A minibinder against a bacterial SecDF P1 head subdomain protein

The binder covered a mixed surface on the target, a SecDF P1 head subdomain domain-containing protein. Stretches of helix, strand and loop presented nonpolar side chains among charged ones, with the target's C-terminal tail alongside. All structures and binding changes described here are computational predictions, not experimental observations.

Target: MRIWPGQFNLYFAPALALALLCGCQTDKNKSAVAALRVHIEVTVPTATSQTVSILRSTPMLATILTEAILTEADIAGARIINAPGGFALQIQFNENAAWILEQYSAANPGKHFAIFGQWGEKLKDGRWLSAPLITRRIADGVLTFTPDASRDEMDNLVLGLNNVAQKIRKGQLKTFR

Starting binder, 63 residues: QRRYEFSSNTMSPTALALILYYLFEERRRRNDGGGEELSAEDLEEIEELAQQYRRDGRVVIEV

This is the structural model for those sequences.
Amino acid sequence: MRIWPGQFNLYFAPALALALLCGCQTDKNKSAVAALRVHIEVTVPTATSQTVSILRSTPMLATILTEAILTEADIAGARIINAPGGFALQIQFNENAAWILEQYSAANPGKHFAIFGQWGEKLKDGRWLSAPLITRRIADGVLTFTPDASRDEMDNLVLGLNNVAQKIRKGQLKTFR
Amino acid sequence: QRRYEFSSNTMSPTALALILYYLFEERRRRNDGGGEELSAEDLEEIEELAQQYRRDGRVVIEV
């Protein structure tokens, strides 16, 4: 009887490699997380404020409250939108956070928000993304800004923020205020 | 065991909780052979650590 050595092994190798690739990418997308903090600028430095540098190419110094006024726990959703010269981030806050955003925007015309983002595995990547000027009251819970980051970085941020928002809606993540 | 230190000037308590869920799942994979969800005791420990972090502005964790 003639034996066909190695034929069975040839069929296993491609299937095994394919299965590993599919599983690995699916797990990473489902597990992606991100964080975002919004801080308010203050005029007079205090024990609860700090000075940070924002925008890597044209840095500005902002003195901000150390404690964030809004975080990723307050976000209902995020997306990238087209904007002149590239793209912008659009952050939709939930109903309670929209009220907070309105109060701070109404009370602080001429000051800046300061926005810090974290992304990547174990939130290892992070940067001050923007310091948008407060020119008007924001009543719709939407914060839009041009981030100091690449499109690829912000794709990861948006994926992670939306995953976190979904976990919160499903009761799979407890928020701590 | 691995040791981590976190402070409030780098992340929110909710962001810490995201990292703790990951680290505690990794610990269970090392100890229990993987595949199991976090126990109620694990979740209580995560909540206690997040509350300590909220109070103190820092926490040190070994997992």

The binder's first helix made most of the contacts, while its second met the tail. Each step altered the binder and was compared with the reference, the best design up to then.

The first step was Leu18→Val, in the first helix, where leucine lay against the target's Val33, Val164 and Leu173. With this change, the binder was expected to bind less tightly. No reliable pose emerged, so lost nonpolar contact from the shorter side chain is only a possible explanation.

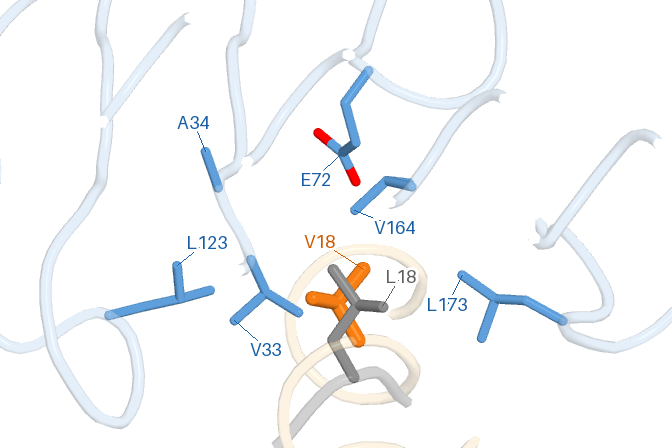
Leu18→Val near the target's Val33, Val164 and Leu173, with the old side chain gray, the new one orange and target residues blue. These views use one predicted model apiece and draw its polar contacts as dashes; the text follows the consensus of the predictions, so the two can differ.

Ala50→Val enlarged a second-helix residue that touched the target's Phe176. As far as predicted binding went, it was beneficial, and the variant became the reference. Valine kept the same partner, and its extra methyl groups probably covered the aromatic ring better.

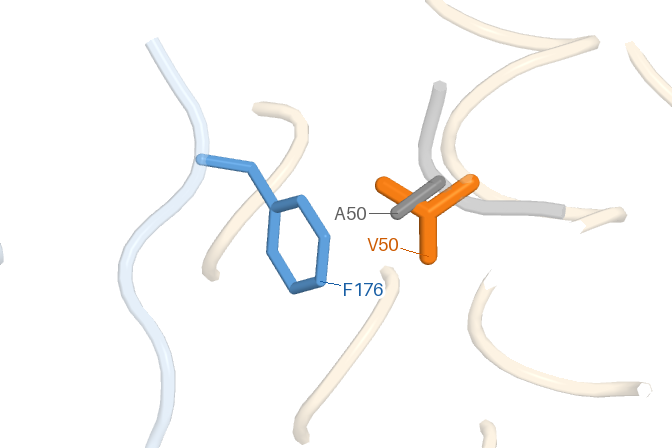
Ala50→Val beside the target's Phe176.

Next came Thr14→Ser + Arg58→Lys. Thr14, in the first helix, rested on the target's Glu72 and Ala73 and hydrogen-bonded to its Phe176 backbone; Arg58, on a strand, had no lasting contact. The predicted advantage went to the reference. Ser14 traded threonine's contacts for a hydrogen bond to the target's Glu72, which the binder's Ser12 lost, and Lys58 stayed clear. The exchange may have been a poor one in this setting.

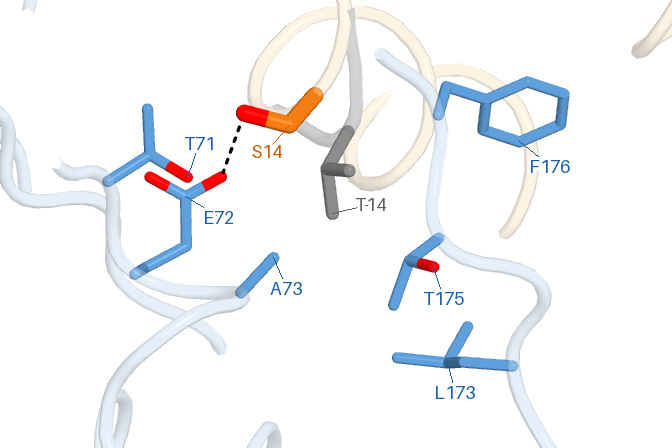
Thr14→Ser near the target's Thr71, Glu72, Ala73 and Phe176.

Asn9→Glu + Ile19→Leu + Gln51→Glu + Gln52→Glu followed. Ile19, in the first helix, touched the target's Leu123; Asn9 and Gln51 only grazed the target, and Gln52 stood clear. The variant was expected to bind less tightly. Leu19 lay against the target's Lys122 instead, and the binder's Arg54 no longer rested on the target's Arg177. The glutamates made no firm contacts, and no single change could be blamed.

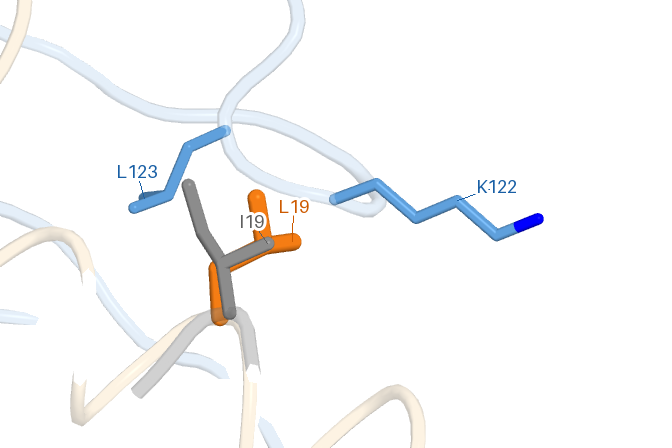
Ile19→Leu beside the target's Lys122 and Leu123.

Gly33→Asp + Gln52→Glu altered a loop and a second-helix position, neither in steady contact with the target. For predicted binding, the pair was about neutral, and the reference stayed. Neither acidic side chain found a partner.

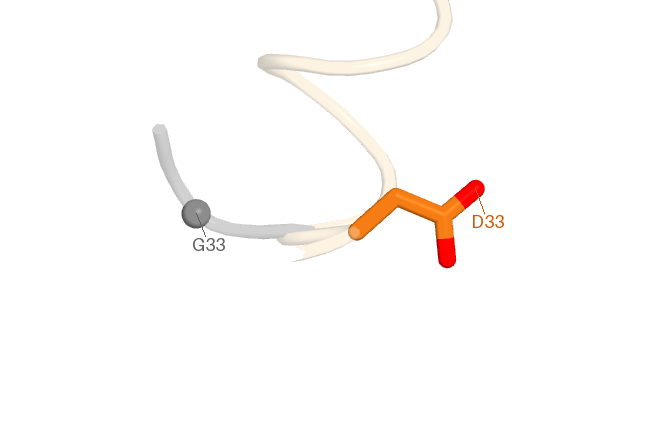
Gly33→Asp, with the old binder laid onto the new pose and no target residue near enough to draw.

Leu18→Val was then repeated with Val50 present, the leucine still touching the target's Val33, Val164 and Leu173. The prediction favored the reference. Valine reached the two target valines but not Leu173, and the binder's Ser12 and Thr14 each lost a contact. New interactions, including a salt bridge from the binder's Glu25 to the target's Lys167, apparently did not compensate in this background.

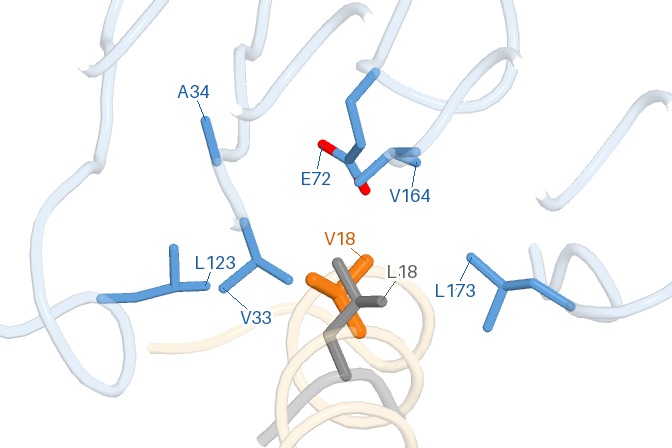
Leu18→Val among the target's Val33, Val164 and Leu173.

The next step was Asn9→Glu + Ile19→Leu + Leu23→Met + Glu26→Val. Asn9 was marginal, but along the first helix Ile19 touched the target's Leu123, Leu23 lay on its Lys122, and Glu26 formed a salt bridge with that lysine. Binding was expected to be far weaker. No dependable pose was found; disturbing several neighbors around the lysine at once may have been responsible.

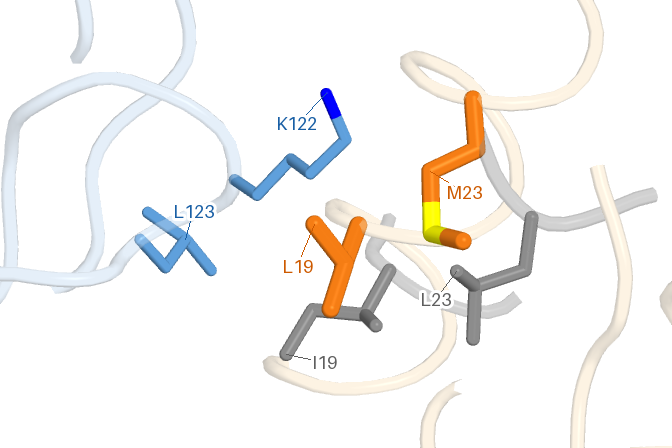
Ile19→Leu and Leu23→Met near the target's Lys122 and Leu123.

Pro13→Phe + Glu26→Leu + Glu47→Asp + Val50→Asp involved both helices. Pro13 and Val50 touched the target's Phe176, while Glu26 and Glu47 paired with its Lys122 and Lys174, respectively. The combination was strongly detrimental to predicted binding. The pose was too uncertain to assign contacts, though a carboxylate at position 50 would plausibly suit an aromatic face poorly.

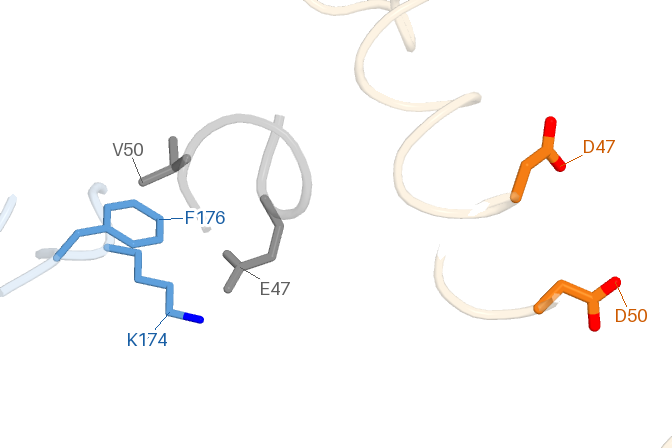
Glu47→Asp and Val50→Asp near the target's Lys174 and Phe176, with the variant laid onto the earlier pose.

Tyr22→Ala + Glu37→Ala shortened two side chains. Tyr22, in the first helix, hydrogen-bonded to the target's Glu121 and leaned on it and Lys122; Glu37 sat in a loop without steady contact. The predicted advantage went to the variant, which became the reference. Ala22 merely brushed the target's Lys122, and Ala37 touched nothing. The contacts do not explain the gain, although removing the bulky ring may have let the helix settle.

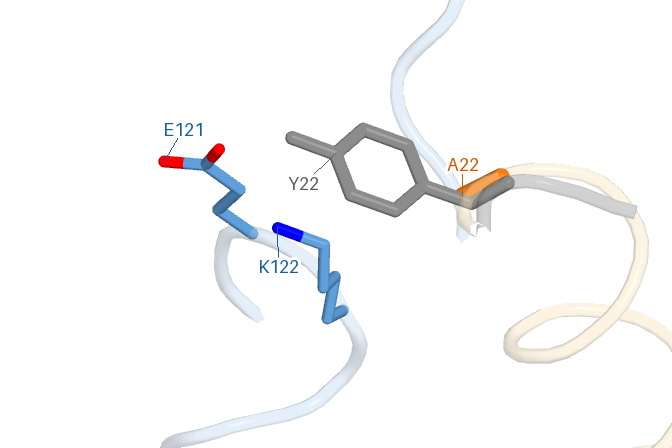
Tyr22→Ala beside the target's Glu121 and Lys122.

Then came Met11→Leu + Thr14→Ser + Leu18→Val + Gly34→Asp. Thr14 still met the target's Glu72, Ala73 and Phe176, and Leu18 its Val33, Val164 and Leu173. In the loops, Met11 grazed the target and Gly34 was free. The binder was now expected to bind more tightly, and all four changes were kept.

Ser14 touched the target's Thr71 and hydrogen-bonded to its Glu72, while Val18 met its Val33, Glu72, Leu123 and Val164. The binder's Ala22 reached the target's Val33, and the Glu25 bridge to the target's Lys167 appeared. Leu11 remained marginal, and Asp34 approached the target's like-charged Asp27. Since Ser14 and Val18 had both featured in losing variants, their value probably depended on context, perhaps on smaller side chains at 14, 18 and 22 seating the helix together.

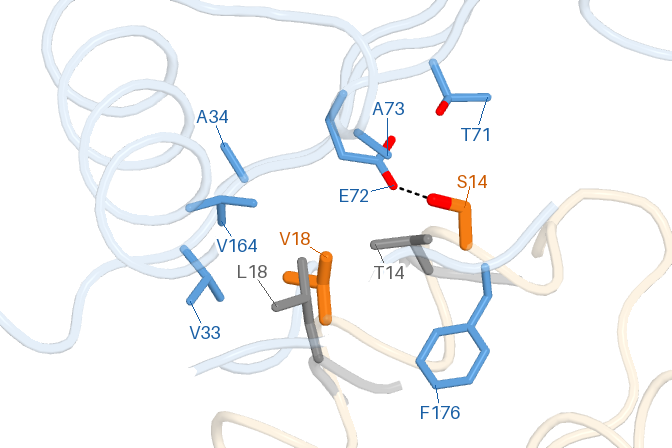
Leu18→Val and Thr14→Ser near the target's Val33, Thr71, Glu72 and Val164.

Glu25→Gln + Glu26→Tyr replaced first-helix residues that formed salt bridges with the target's Lys167 and Lys122, respectively. For predicted binding, this was severely detrimental. Neither new side chain held a contact, suggesting that negative charge mattered here, although the two losses were not separated.

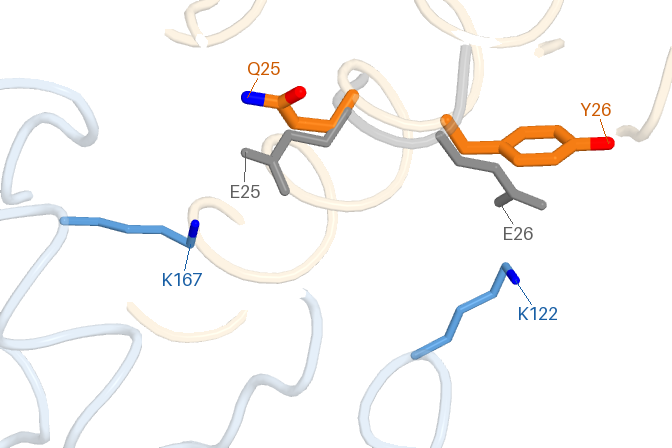
Glu25→Gln and Glu26→Tyr near the target's Lys167 and Lys122.

Thr10→Ile + Ile19→Leu + Leu23→Glu + Val63→Leu came next. The backbone of Thr10, in a loop, hydrogen-bonded to the target's Arg37; Ile19 and Leu23 touched its Leu123 and Lys122, and Val63 was free. The prediction was roughly a tie, leaving the reference in place. The backbone bond moved to the target's Gln118, and Leu19 turned to its Lys122. Glu23 took over Glu26's salt bridge to that lysine, so one ion pair seemingly just replaced another.

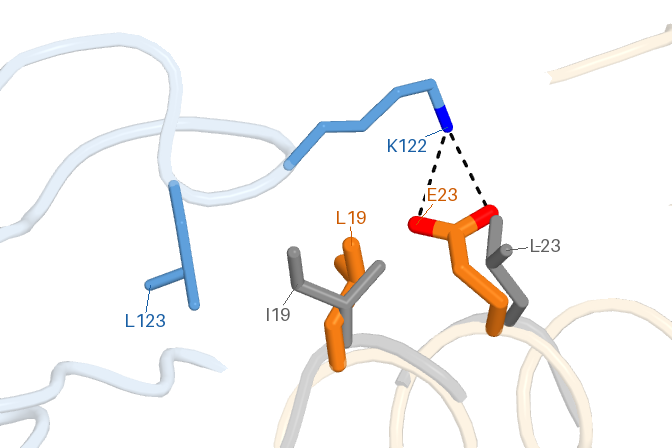
Ile19→Leu and Leu23→Glu beside the target's Lys122 and Leu123.

Glu47→Arg + Arg54→Glu reversed two charges in the second helix. Glu47 paired with the target's Lys174 and touched its Phe176, while Arg54 hydrogen-bonded to its Arg177 backbone. The variant was expected to bind far less tightly. Arg47 still touched the ring but put positive charge beside the lysine, and Glu54 lost contact. Repulsion and the missing hydrogen bond probably both contributed.

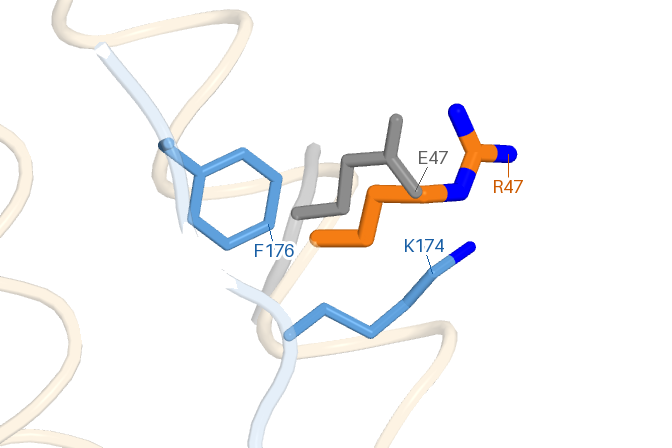
Glu47→Arg beside the target's Lys174 and Phe176.

In Pro13→Leu + Ile19→Leu, the proline, early in the first helix, by then had no steady contact, and the isoleucine touched the target's Leu123. The pair benefited predicted binding and was carried forward. Leu13 reached the target's Phe176 and Arg177, Leu19 lay on its Lys122, and the binder's Ser14 added a hydrogen bond to the target's Thr71. Extra nonpolar cover for the tail is a plausible reason, but neither change was tested alone.

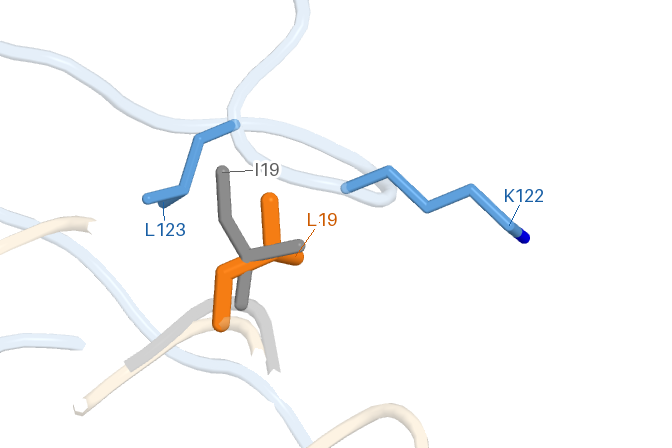
Ile19→Leu between the target's Lys122 and Leu123.

Arg27→Lys + Arg29→Lys altered the end of the first helix, where only Arg29 skimmed the target, at Ser31. Variant and reference were about level in predicted binding, so the reference stayed. Both lysines kept the positive charge and neither engaged the target.

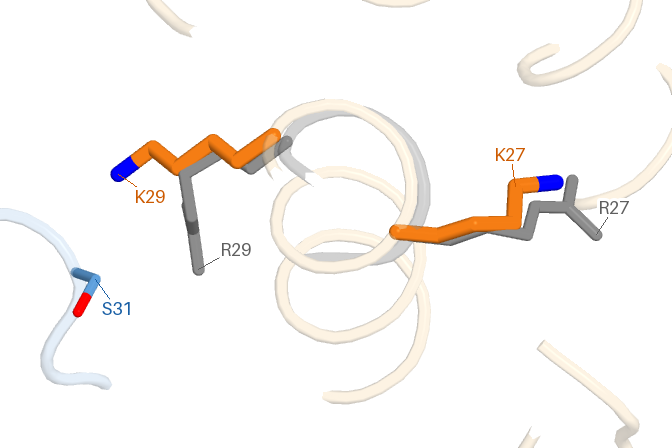
Arg29→Lys and Arg27→Lys, with the target's Ser31.

Tyr21→Ala + Leu23→Lys followed in the same helix. Tyr21 lay across the target's Gln172, Leu173 and Lys174 and hydrogen-bonded to the Lys174 backbone; Leu23 touched its Lys122. Much weaker binding was expected. Ala21 only grazed the target's Leu173, Lys23 faced its like-charged Lys122, and the binder's Leu13 and Ser14 each lost a contact. Either the missing ring or the repulsion could have unsettled the helix.

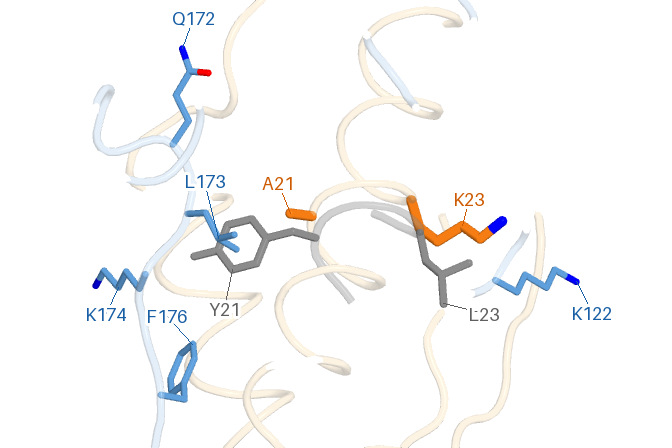
Tyr21→Ala and Leu23→Lys near the target's Lys122, Gln172, Leu173 and Lys174.

Glu48→Arg + Gln51→Glu changed second-helix residues, of which only Gln51 brushed the target, at Phe176. The effect on predicted binding was about neutral, and the pair was not kept. Neither new residue held a contact, consistent with positions outside the interface proper.

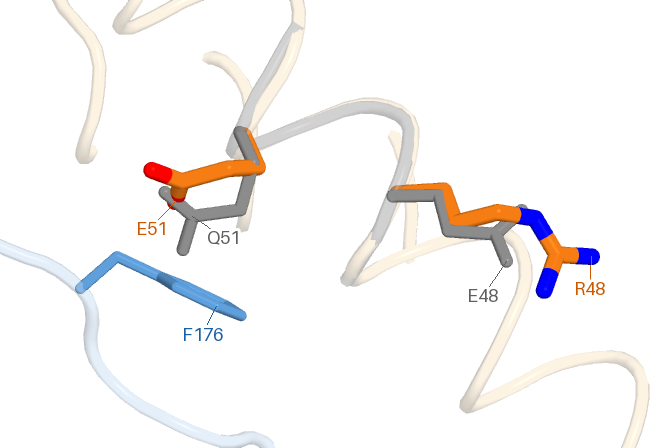
Gln51→Glu and Glu48→Arg, with the target's Phe176.

The best design overall combined Met11→Leu + Pro13→Leu + Thr14→Ser + Leu18→Val + Ile19→Leu + Tyr22→Ala + Gly34→Asp + Glu37→Ala + Ala50→Val. It was predicted to bind far better than the starting binder, with a confidently modelled interface.

Final binder: QRRYEFSSNTLSLSALAVLLYALFEERRRRNDGDGEALSAEDLEEIEELVQQYRRDGRVVIEV

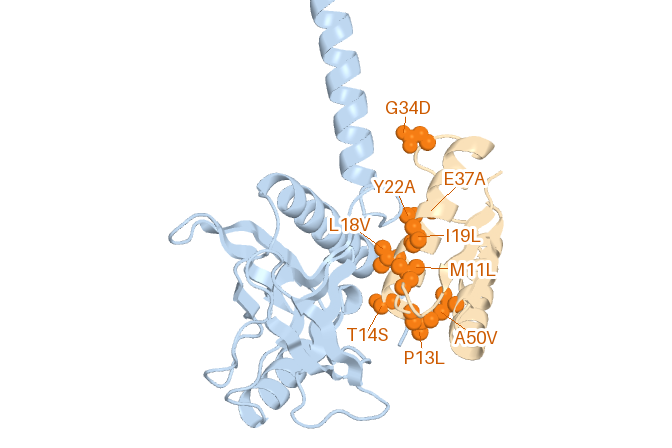
The final complex, with the target pale blue, the binder pale orange and side chains that differ from the start as orange spheres.

The predictions favored nonpolar cover for the target's Phe176, supplied by the binder's Leu13, Ala17 and Val50; only Val50 was shown to help by itself. They favored a large aromatic side chain at 21, against the target's residues 172 to 174, and small ones at 14, 18 and 22, facing its Thr71, Glu72, Val33 and Val164. Ser14 and Val18 were favored only as part of a combination, after Ala22 was in place.

Around these contacts, the predictions favored acidic residues at 25 and 47 for the target's Lys167 and Lys174, and Arg54 for its terminal backbone. The target's Lys122 accepted leucines at 19 and 23 and a glutamate from 23 or 26, although no such bridge persisted in the final model. The changes to avoid, each judged only in combination, were positive charge at 23 or 47, acid at 50 or 54, and removal of the Tyr21 ring or of the charges at 25 and 26 together. Charge changes away from the interface offered little predicted benefit.